Researcher: The target is a BON domain-containing protein from Curtobacterium, possibly just one domain of it: MDTRAPHHEAPSTVRGRLLQAWSAERSLDASTLDATVRDGRVVLTGDVGCHSDRVTAVGLAEQAAPGLAVENRIVVRGYDCDPDETDAAVTARVTNGITLAVPTAAVAPRVLDHVVTLSGAVGSDADRRSVHAAAARCPGVHFVVDLLVVT

The starting minibinder is: SKERLRRELKEFLIEIAEGKSGLSRRESAALSFVLAVMLDAVDRGESLEDIEELAEEVAEEYADEFGVDAEVLKRIVARILEKAR

Here is the predicted structure of the unmutated complex.
């Protein structure tokens, strides 16, 4: 496996590759994400809907900019959670979101304190990504644990 | 090996989701997040050393948001990694 690690790449080329990597990740809402590249470092800015998405965005940036120091300034939106929001309420919302996004998915989400665990089988990588994204964008979901298998 | 680590991570995540972890609610949620980050790193092909470093960084960074002790998370992670060697 050969990486396209920039040795002396222009900052704009590194930024472009990083933005492309973010936009290609269907589970990630990258609409506000940006990167500033200079002096051997990459500063990531913008916001995402959950902590899992922030980790994903940083991981993609590290892959796209090997050898550069990555400074994560991505903000996670909306995390003063409604203290009255129950696991059951979040579970119902996620189940509905998944059904709307992938009606044929036989996935039973489990919710524990705003962490959604997705398990079961889906028919394609595209379905897996759609189920994941549907869960991640639901209000009240802070983290997604994706244990789906593609059959 | 990384394949054994993948199996250990998935098994523990399922136990947590089923309420069988023996940990508090907040500890279970935090651990689920850390283990999921580790599992994703396994799928990306990262080395066990890099996965351990990542898990410790994530545990430190997010423990306060879950209201848990980062050292509890790190000890469990270390035990899982030892079982996977």

Modeller: All the structures and binding changes here are computational predictions, not measurements.

Researcher: Say we engineer L13V/E65L into the binder. Gain, loss, or no real change in binding?

Modeller: A predicted loss. In the starting design, L13 on the binder's first helix packs against target V145 and L147, while E65 on the third hydrogen-bonds to target H51. Valine has less reach and leucine cannot make that bond, so either mutation could be responsible. The variant has no reliable pose, and the starting design remains the parent sequence.

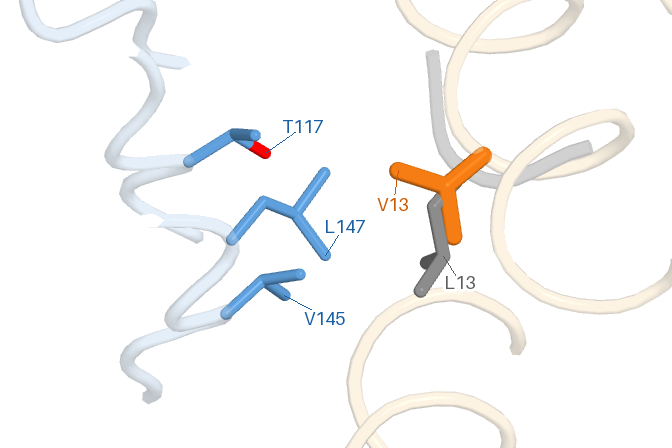
L13V on the earlier design's pose near target T117, V145 and L147, with the old side chain gray, the new one orange and target residues blue. Throughout, dashed lines are the polar contacts of just the one model drawn; the text counts only contacts that most of the models share.

Researcher: Is the A29I/S32R variant predicted to strengthen or weaken binding?

Modeller: To weaken it greatly. Both positions are on the second helix, where A29 grazes target L112, D113 and V115, and S32 grazes V115 and V145. A long, charged arginine may suit this mostly hydrophobic surface poorly, but the variant's placement is too uncertain to tell, and isoleucine may contribute.

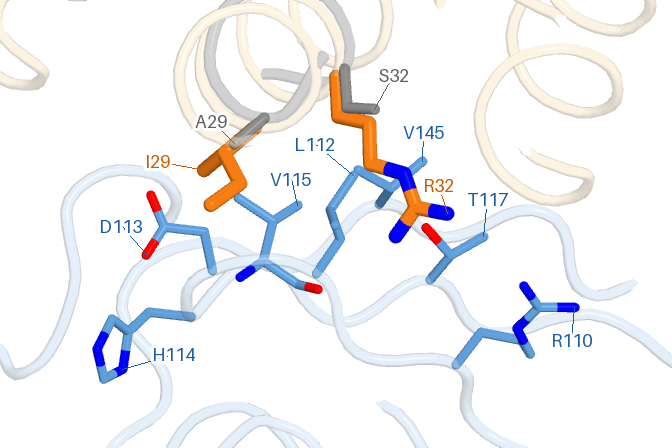
A29I/S32R on the earlier design's pose, near target L112, D113, V115 and V145.

Researcher: Would you label L13F/A29S as gain, loss, or neutral?

Modeller: A large predicted loss, again without a dependable pose. Phenylalanine may crowd the spot where leucine meets target V145 and L147, while serine adds a polar group near L112 and V115. Both a smaller and a larger residue at 13 have now fared badly, which hints that leucine fits, though each came with another mutation.

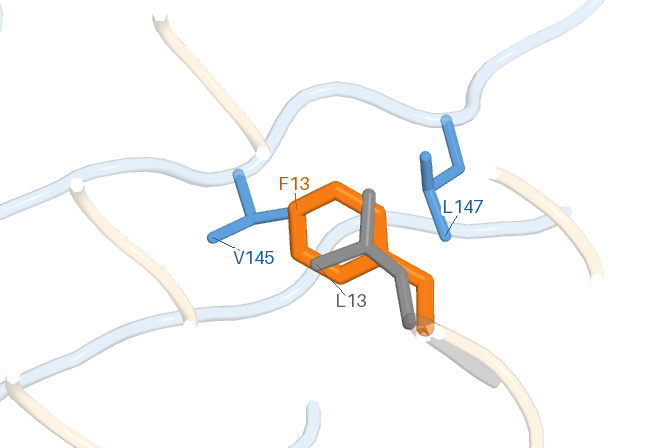
L13F on the earlier design's pose, beside target V145 and L147.

Researcher: With A36F/E61K, would you call the result a stronger or weaker binder?

Modeller: Much weaker, by prediction. A36 on the second helix lies against target V145, whereas E61 on the third has no steady partner. A phenyl ring may not fit where a methyl group sits, but no trustworthy pose emerges to confirm that.

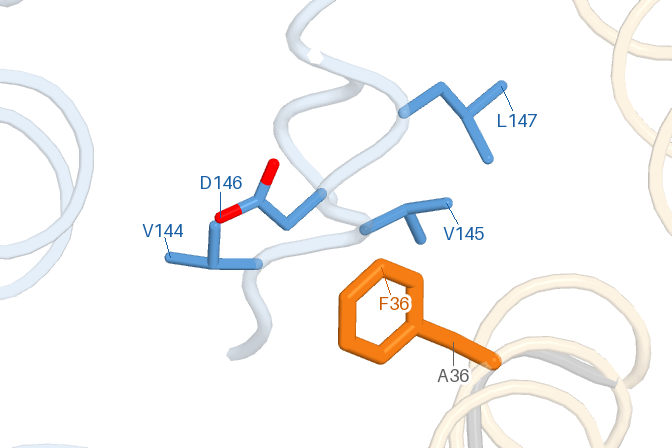
A36F on the earlier design's pose, beside target V144, V145, D146 and L147.

Researcher: Does I14L/F66H raise, lower, or preserve binding?

Modeller: It is predicted to raise it, and this variant becomes the parent sequence. On the first helix, I14 only brushes target L147, while L14 packs against it. On the third, F66 rests on target V115 and F143, but H66 holds no steady contact. The binder shifts, bringing its A36 onto F143. Leucine's shape may suit L147 better, or removing the phenylalanine may let the helices settle differently. The two effects cannot be separated.

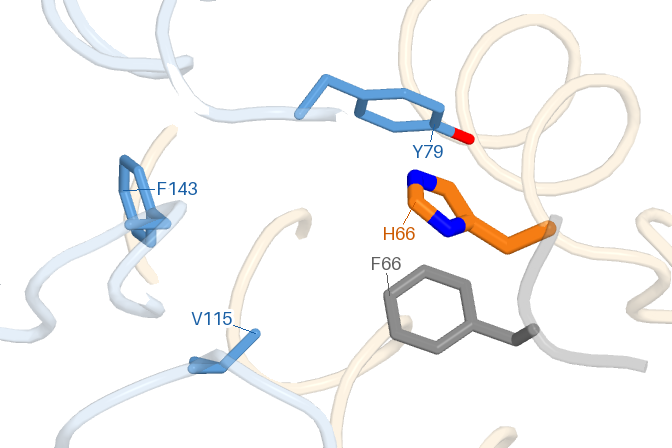
F66H, with target Y79, V115 and F143.

Researcher: How would binding shift if the binder took on F33Y?

Modeller: It is expected to strengthen, so Y33 is carried forward. This second-helix residue packs on target F143 both before and after, with a change in pose. Tyrosine keeps the aromatic ring and adds a hydroxyl, which might suit a partly exposed site. The gain belongs to this single mutation, but no new contact explains it.

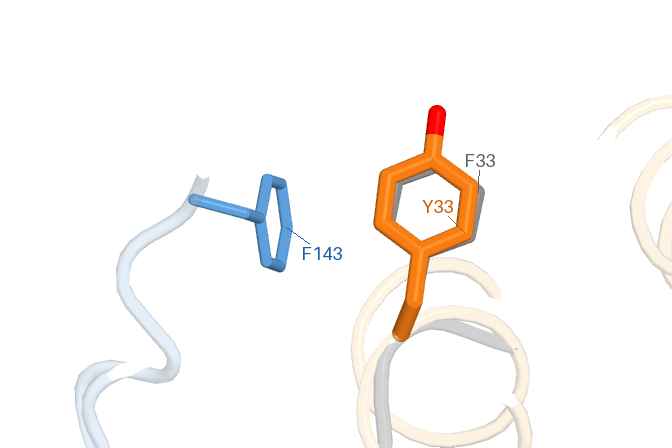
F33Y beside target F143, with the old binder laid onto the new pose.

Researcher: Suppose we introduce E11R/A29V. Gain, loss, or no real change?

Modeller: A large predicted loss. Position 11 on the first helix has no steady target contact with either side chain. A29 packs on target L112 and V115, while V29 packs on L112 and D113. As the pose moves, binder R25 gains packing on L112 and Y33 on V115, but R25 stops packing on D87 and A36 leaves V145. These mixed changes do not clearly explain the drop, and the charge reversal at 11 could matter indirectly. The parent sequence stays.

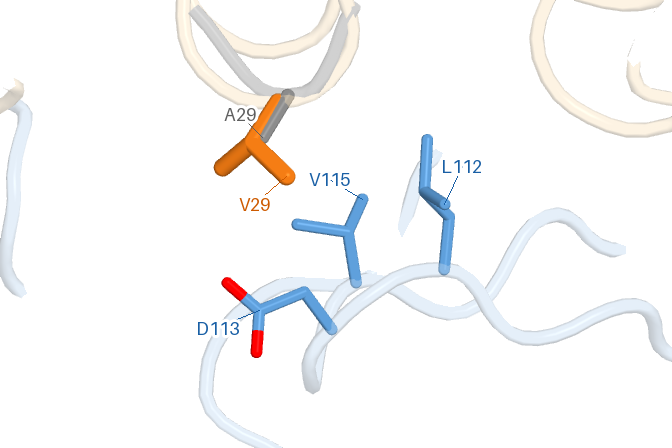
A29V near target L112, D113 and V115, with the old binder laid onto the new pose.

Researcher: Is K10R/E61K predicted to strengthen or weaken binding?

Modeller: Neither; predicted binding stays about the same, and the variant is not kept. K10 on the first helix only skims target L147, whereas R10 packs on it and hydrogen-bonds to its backbone. K61, like the glutamate, has no steady partner. The pose shifts and costs binder R25 its packing on D87 and A29 its packing on V115, perhaps offsetting the new bond.

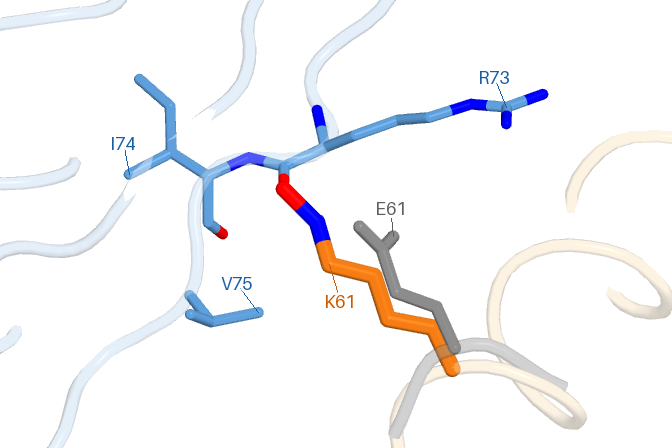
E61K near target R73, I74 and V75, with the old binder laid onto the new pose.

Researcher: How would you label K10R/I16L: gain, loss, or neutral?

Modeller: A predicted gain, making this the parent sequence. R10 again packs on target L147 and bonds to its backbone, a job that suits arginine's reach and hydrogen-bond donors. Position 16, also on the first helix, only grazes target L112 as either residue. The pose shifts, this time without those lost contacts. R10 is a plausible contributor, but its neutral result alongside E61K means it cannot take sole credit.

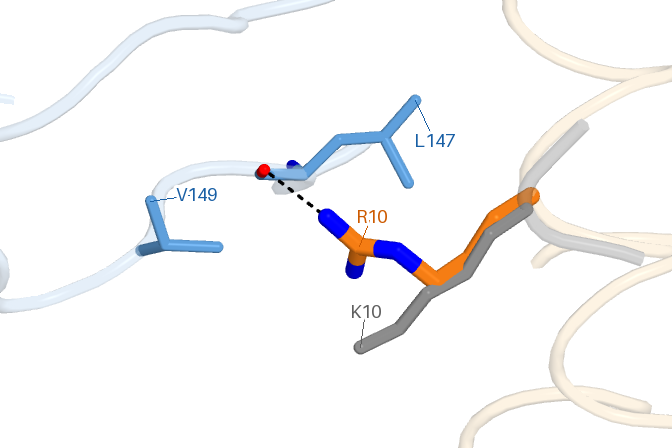
K10R, with target L147 and V149.

Researcher: Would A55G make a stronger or weaker binder?

Modeller: Neither; the prediction is comparable to before. Position 55 on the binder's third helix has no steady target contact as alanine or glycine. The pose moves, but the missing methyl group seems to matter little. We keep alanine.

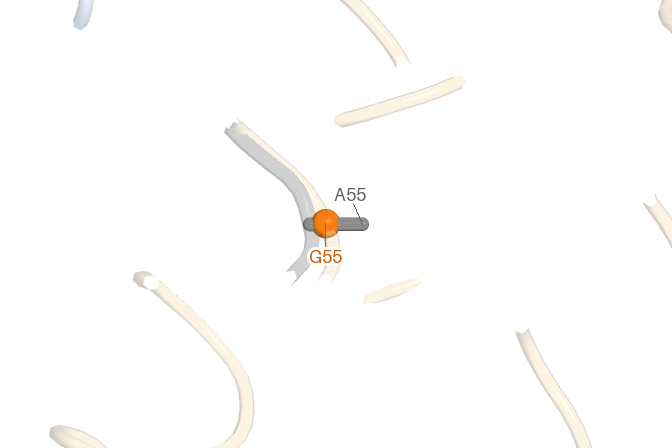
A55G with the old binder laid onto the new pose and no target residue close enough to draw.

Researcher: Does L16S/E18R raise, lower, or preserve binding?

Modeller: It lowers predicted binding. E18 on the first helix packs against target R110, and R18 puts a positive charge close to that same arginine, so repulsion is a likely cause. S16 grazes target L112 as leucine does, although losing a hydrophobic side chain could also unsettle the binder's helices. The pose shifts, and neither mutation is kept.

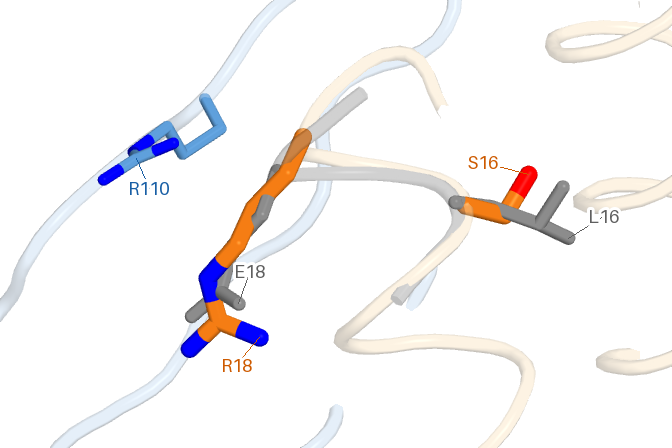
L16S/E18R with target R110 drawn and the old binder laid onto the new pose.

Researcher: How would binding respond to E18D/L39G?

Modeller: It is not expected to shift much. D18 forms a salt bridge with target R110 where glutamate only packs, while G39 on the second helix gives up leucine's light touch on target L147. The effects may cancel, or both may be small. The parent sequence is unchanged.

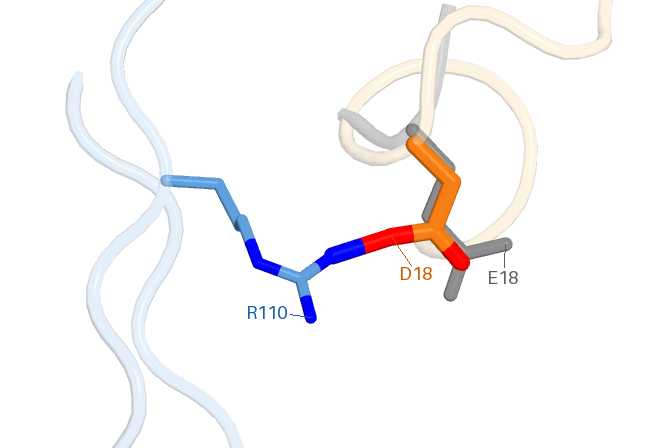
E18D beside target R110.

Researcher: Say we make D64E. Gain, loss, or no real change?

Modeller: No real change is predicted, so D64 stays. The mutation lengthens a third-helix side chain and keeps its charge. The pose shifts, but neither residue holds a contact with the target.

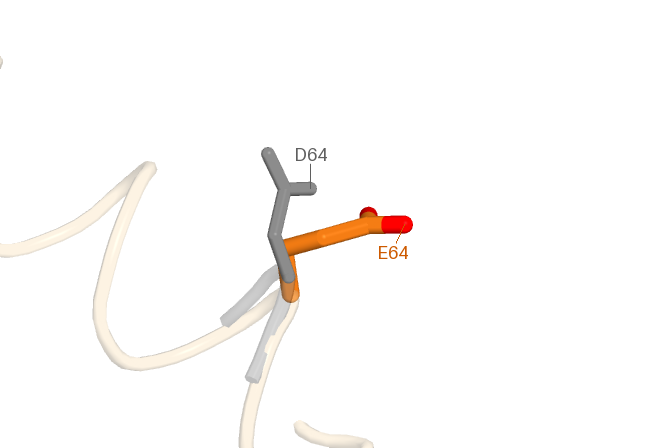
D64E with the old binder laid onto the new pose and no target residue near enough to show.

Researcher: Is E18D/A29V/S32I predicted to strengthen or weaken binding?

Modeller: To strengthen it, and all three mutations enter the parent sequence. D18 keeps the packing on target R110 and adds a salt bridge. V29 trades alanine's contact with target V115 for L112 and D113. I32 lightly touches L112 as well as the V115 and V145 that serine grazes. In the shifted pose, binder R25 gains packing on L112 and Y33 on V115, while R25 loses packing on D87 and A36 leaves V145.

Those same changes elsewhere accompany the large predicted loss with E11R/A29V, so they cannot explain this gain alone. Isoleucine may suit the hydrophobic patch better than serine, but only the combination is supported.

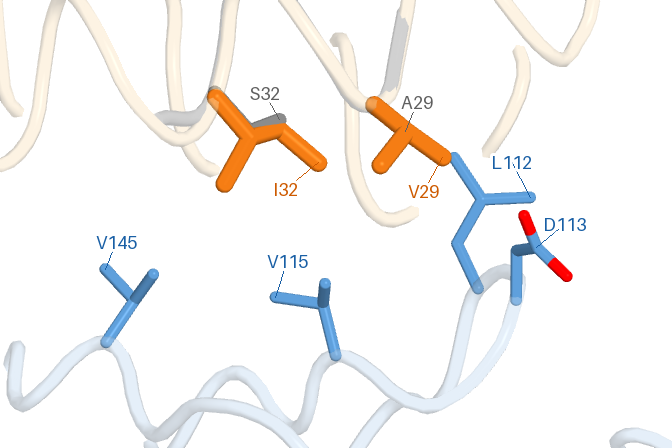
A29V/S32I near target L112, D113, V115 and V145, with the old binder laid onto the new pose.

Researcher: Is D18N a gain, a loss, or neutral?

Modeller: Neutral in the prediction. Asparagine replaces the salt bridge and packing on target R110 with a hydrogen bond. That suggests a neutral polar partner can serve here, and a negative charge is not essential. D18 is retained.

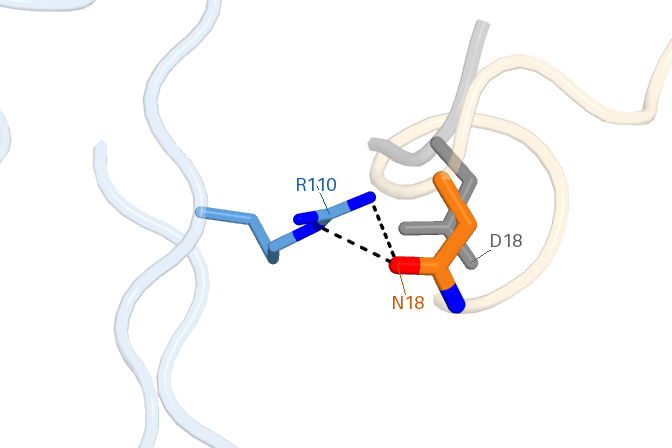
D18N beside target R110.

Researcher: With S28F/V29I/I32T, is the binder stronger or weaker?

Modeller: Weaker, as modelled, although these second-helix residues touch more of the target. Position 28 goes from grazing target L112 to packing on L112, D113 and V115. I29 leaves L112, keeps D113 and reaches Y79, V115, H142 and F143. T32 packs on F143 in place of isoleucine's light contacts.

The binder shifts and its E65 gains a salt bridge to target R54. However, R25 loses its salt bridge to D87 and its packing on L112, and Y33 comes off V115. The added bulk at 28 and 29 may push the helix out of a better position. We keep the parent sequence.

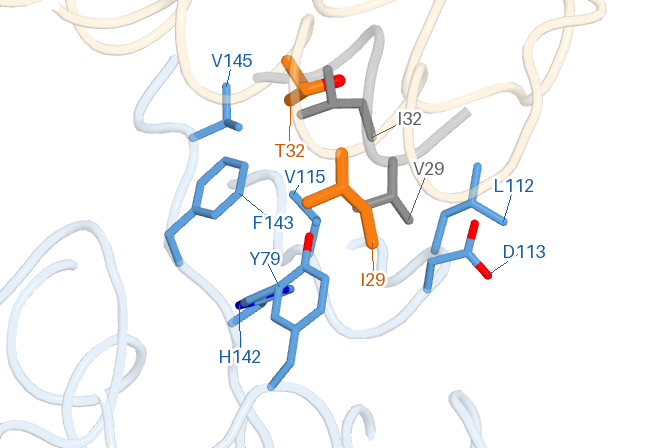
V29I/I32T, with target Y79, L112, D113, V115, H142, F143 and V145.

Researcher: Does Y33A/E61I raise, lower, or preserve binding?

Modeller: It lowers predicted binding sharply. Y33 packs on target V115 and F143, whereas alanine just brushes F143. I61 packs on target V75, where glutamate has no steady contact. The pose changes: binder R44 hydrogen-bonds to the backbone of target V70, binder L54 packs on R73, and binder E46 comes near the like-charged E71. Losing the aromatic ring is the likeliest cause, though I61 may share the blame.

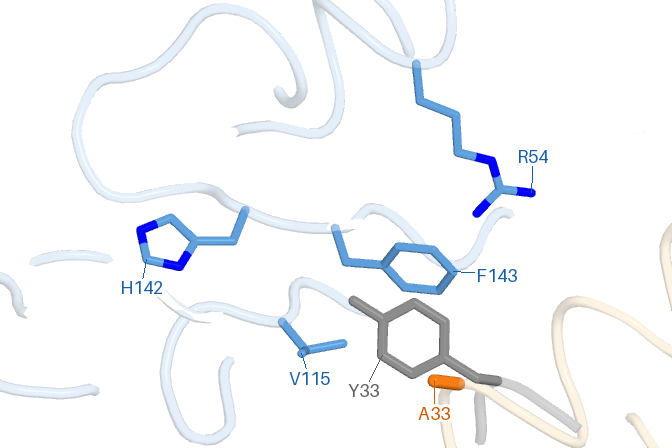
Y33A, with target R54, V115, H142 and F143.

Researcher: Which design is best overall?

Modeller: The one carrying K10R/I14L/I16L/E18D/A29V/S32I/F33Y/F66H. It has a confidently modelled interface and is predicted to bind far better than the start: SKERLRRELREFLLELADGKSGLSRRESVALIYVLAVMLDAVDRGESLEDIEELAEEVAEEYADEHGVDAEVLKRIVARILEKAR

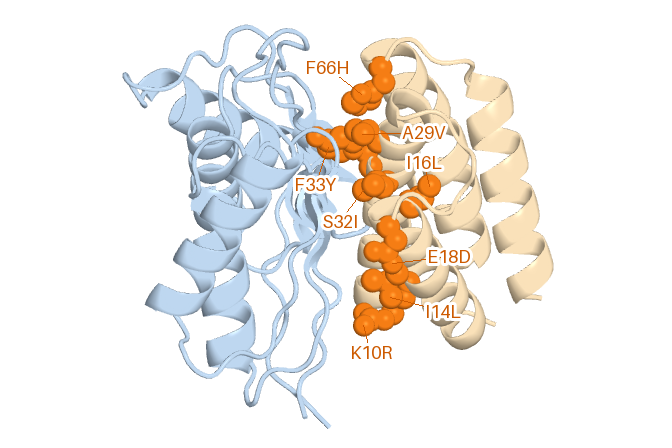
The final complex, with the target pale blue, the binder pale orange and side chains that differ from the start as orange spheres.

Researcher: What does this target want from a binder?

Modeller: The predictions favor hydrophobic cover for its exposed strands, with polar partners around the edge. On the binder's first helix, L13 and L14 cover target L147, with L13 also on V145. R10 bonds to the L147 backbone, small A17 lies against R110 and T117, and position 18 offers R110 an acidic or neutral polar partner.

On the second helix, they favor an aromatic residue at 33, tyrosine over phenylalanine, against target V115 and F143, with small A36 also on F143. V29 on L112 and D113 is favored in combination with D18 and I32. Binder R25 forms salt bridges with target D87 and D113, and E57 on the third helix forms one with R73, though neither position is varied.

The predictions argue against resizing L13, bulk at 28 or 36, arginine at 32, a positive charge facing R110 and removing the ring at 33. Each of those warnings comes from combined mutations, so treat them as inferences. Extra contacts are also a poor guide when they displace ones the binder already makes.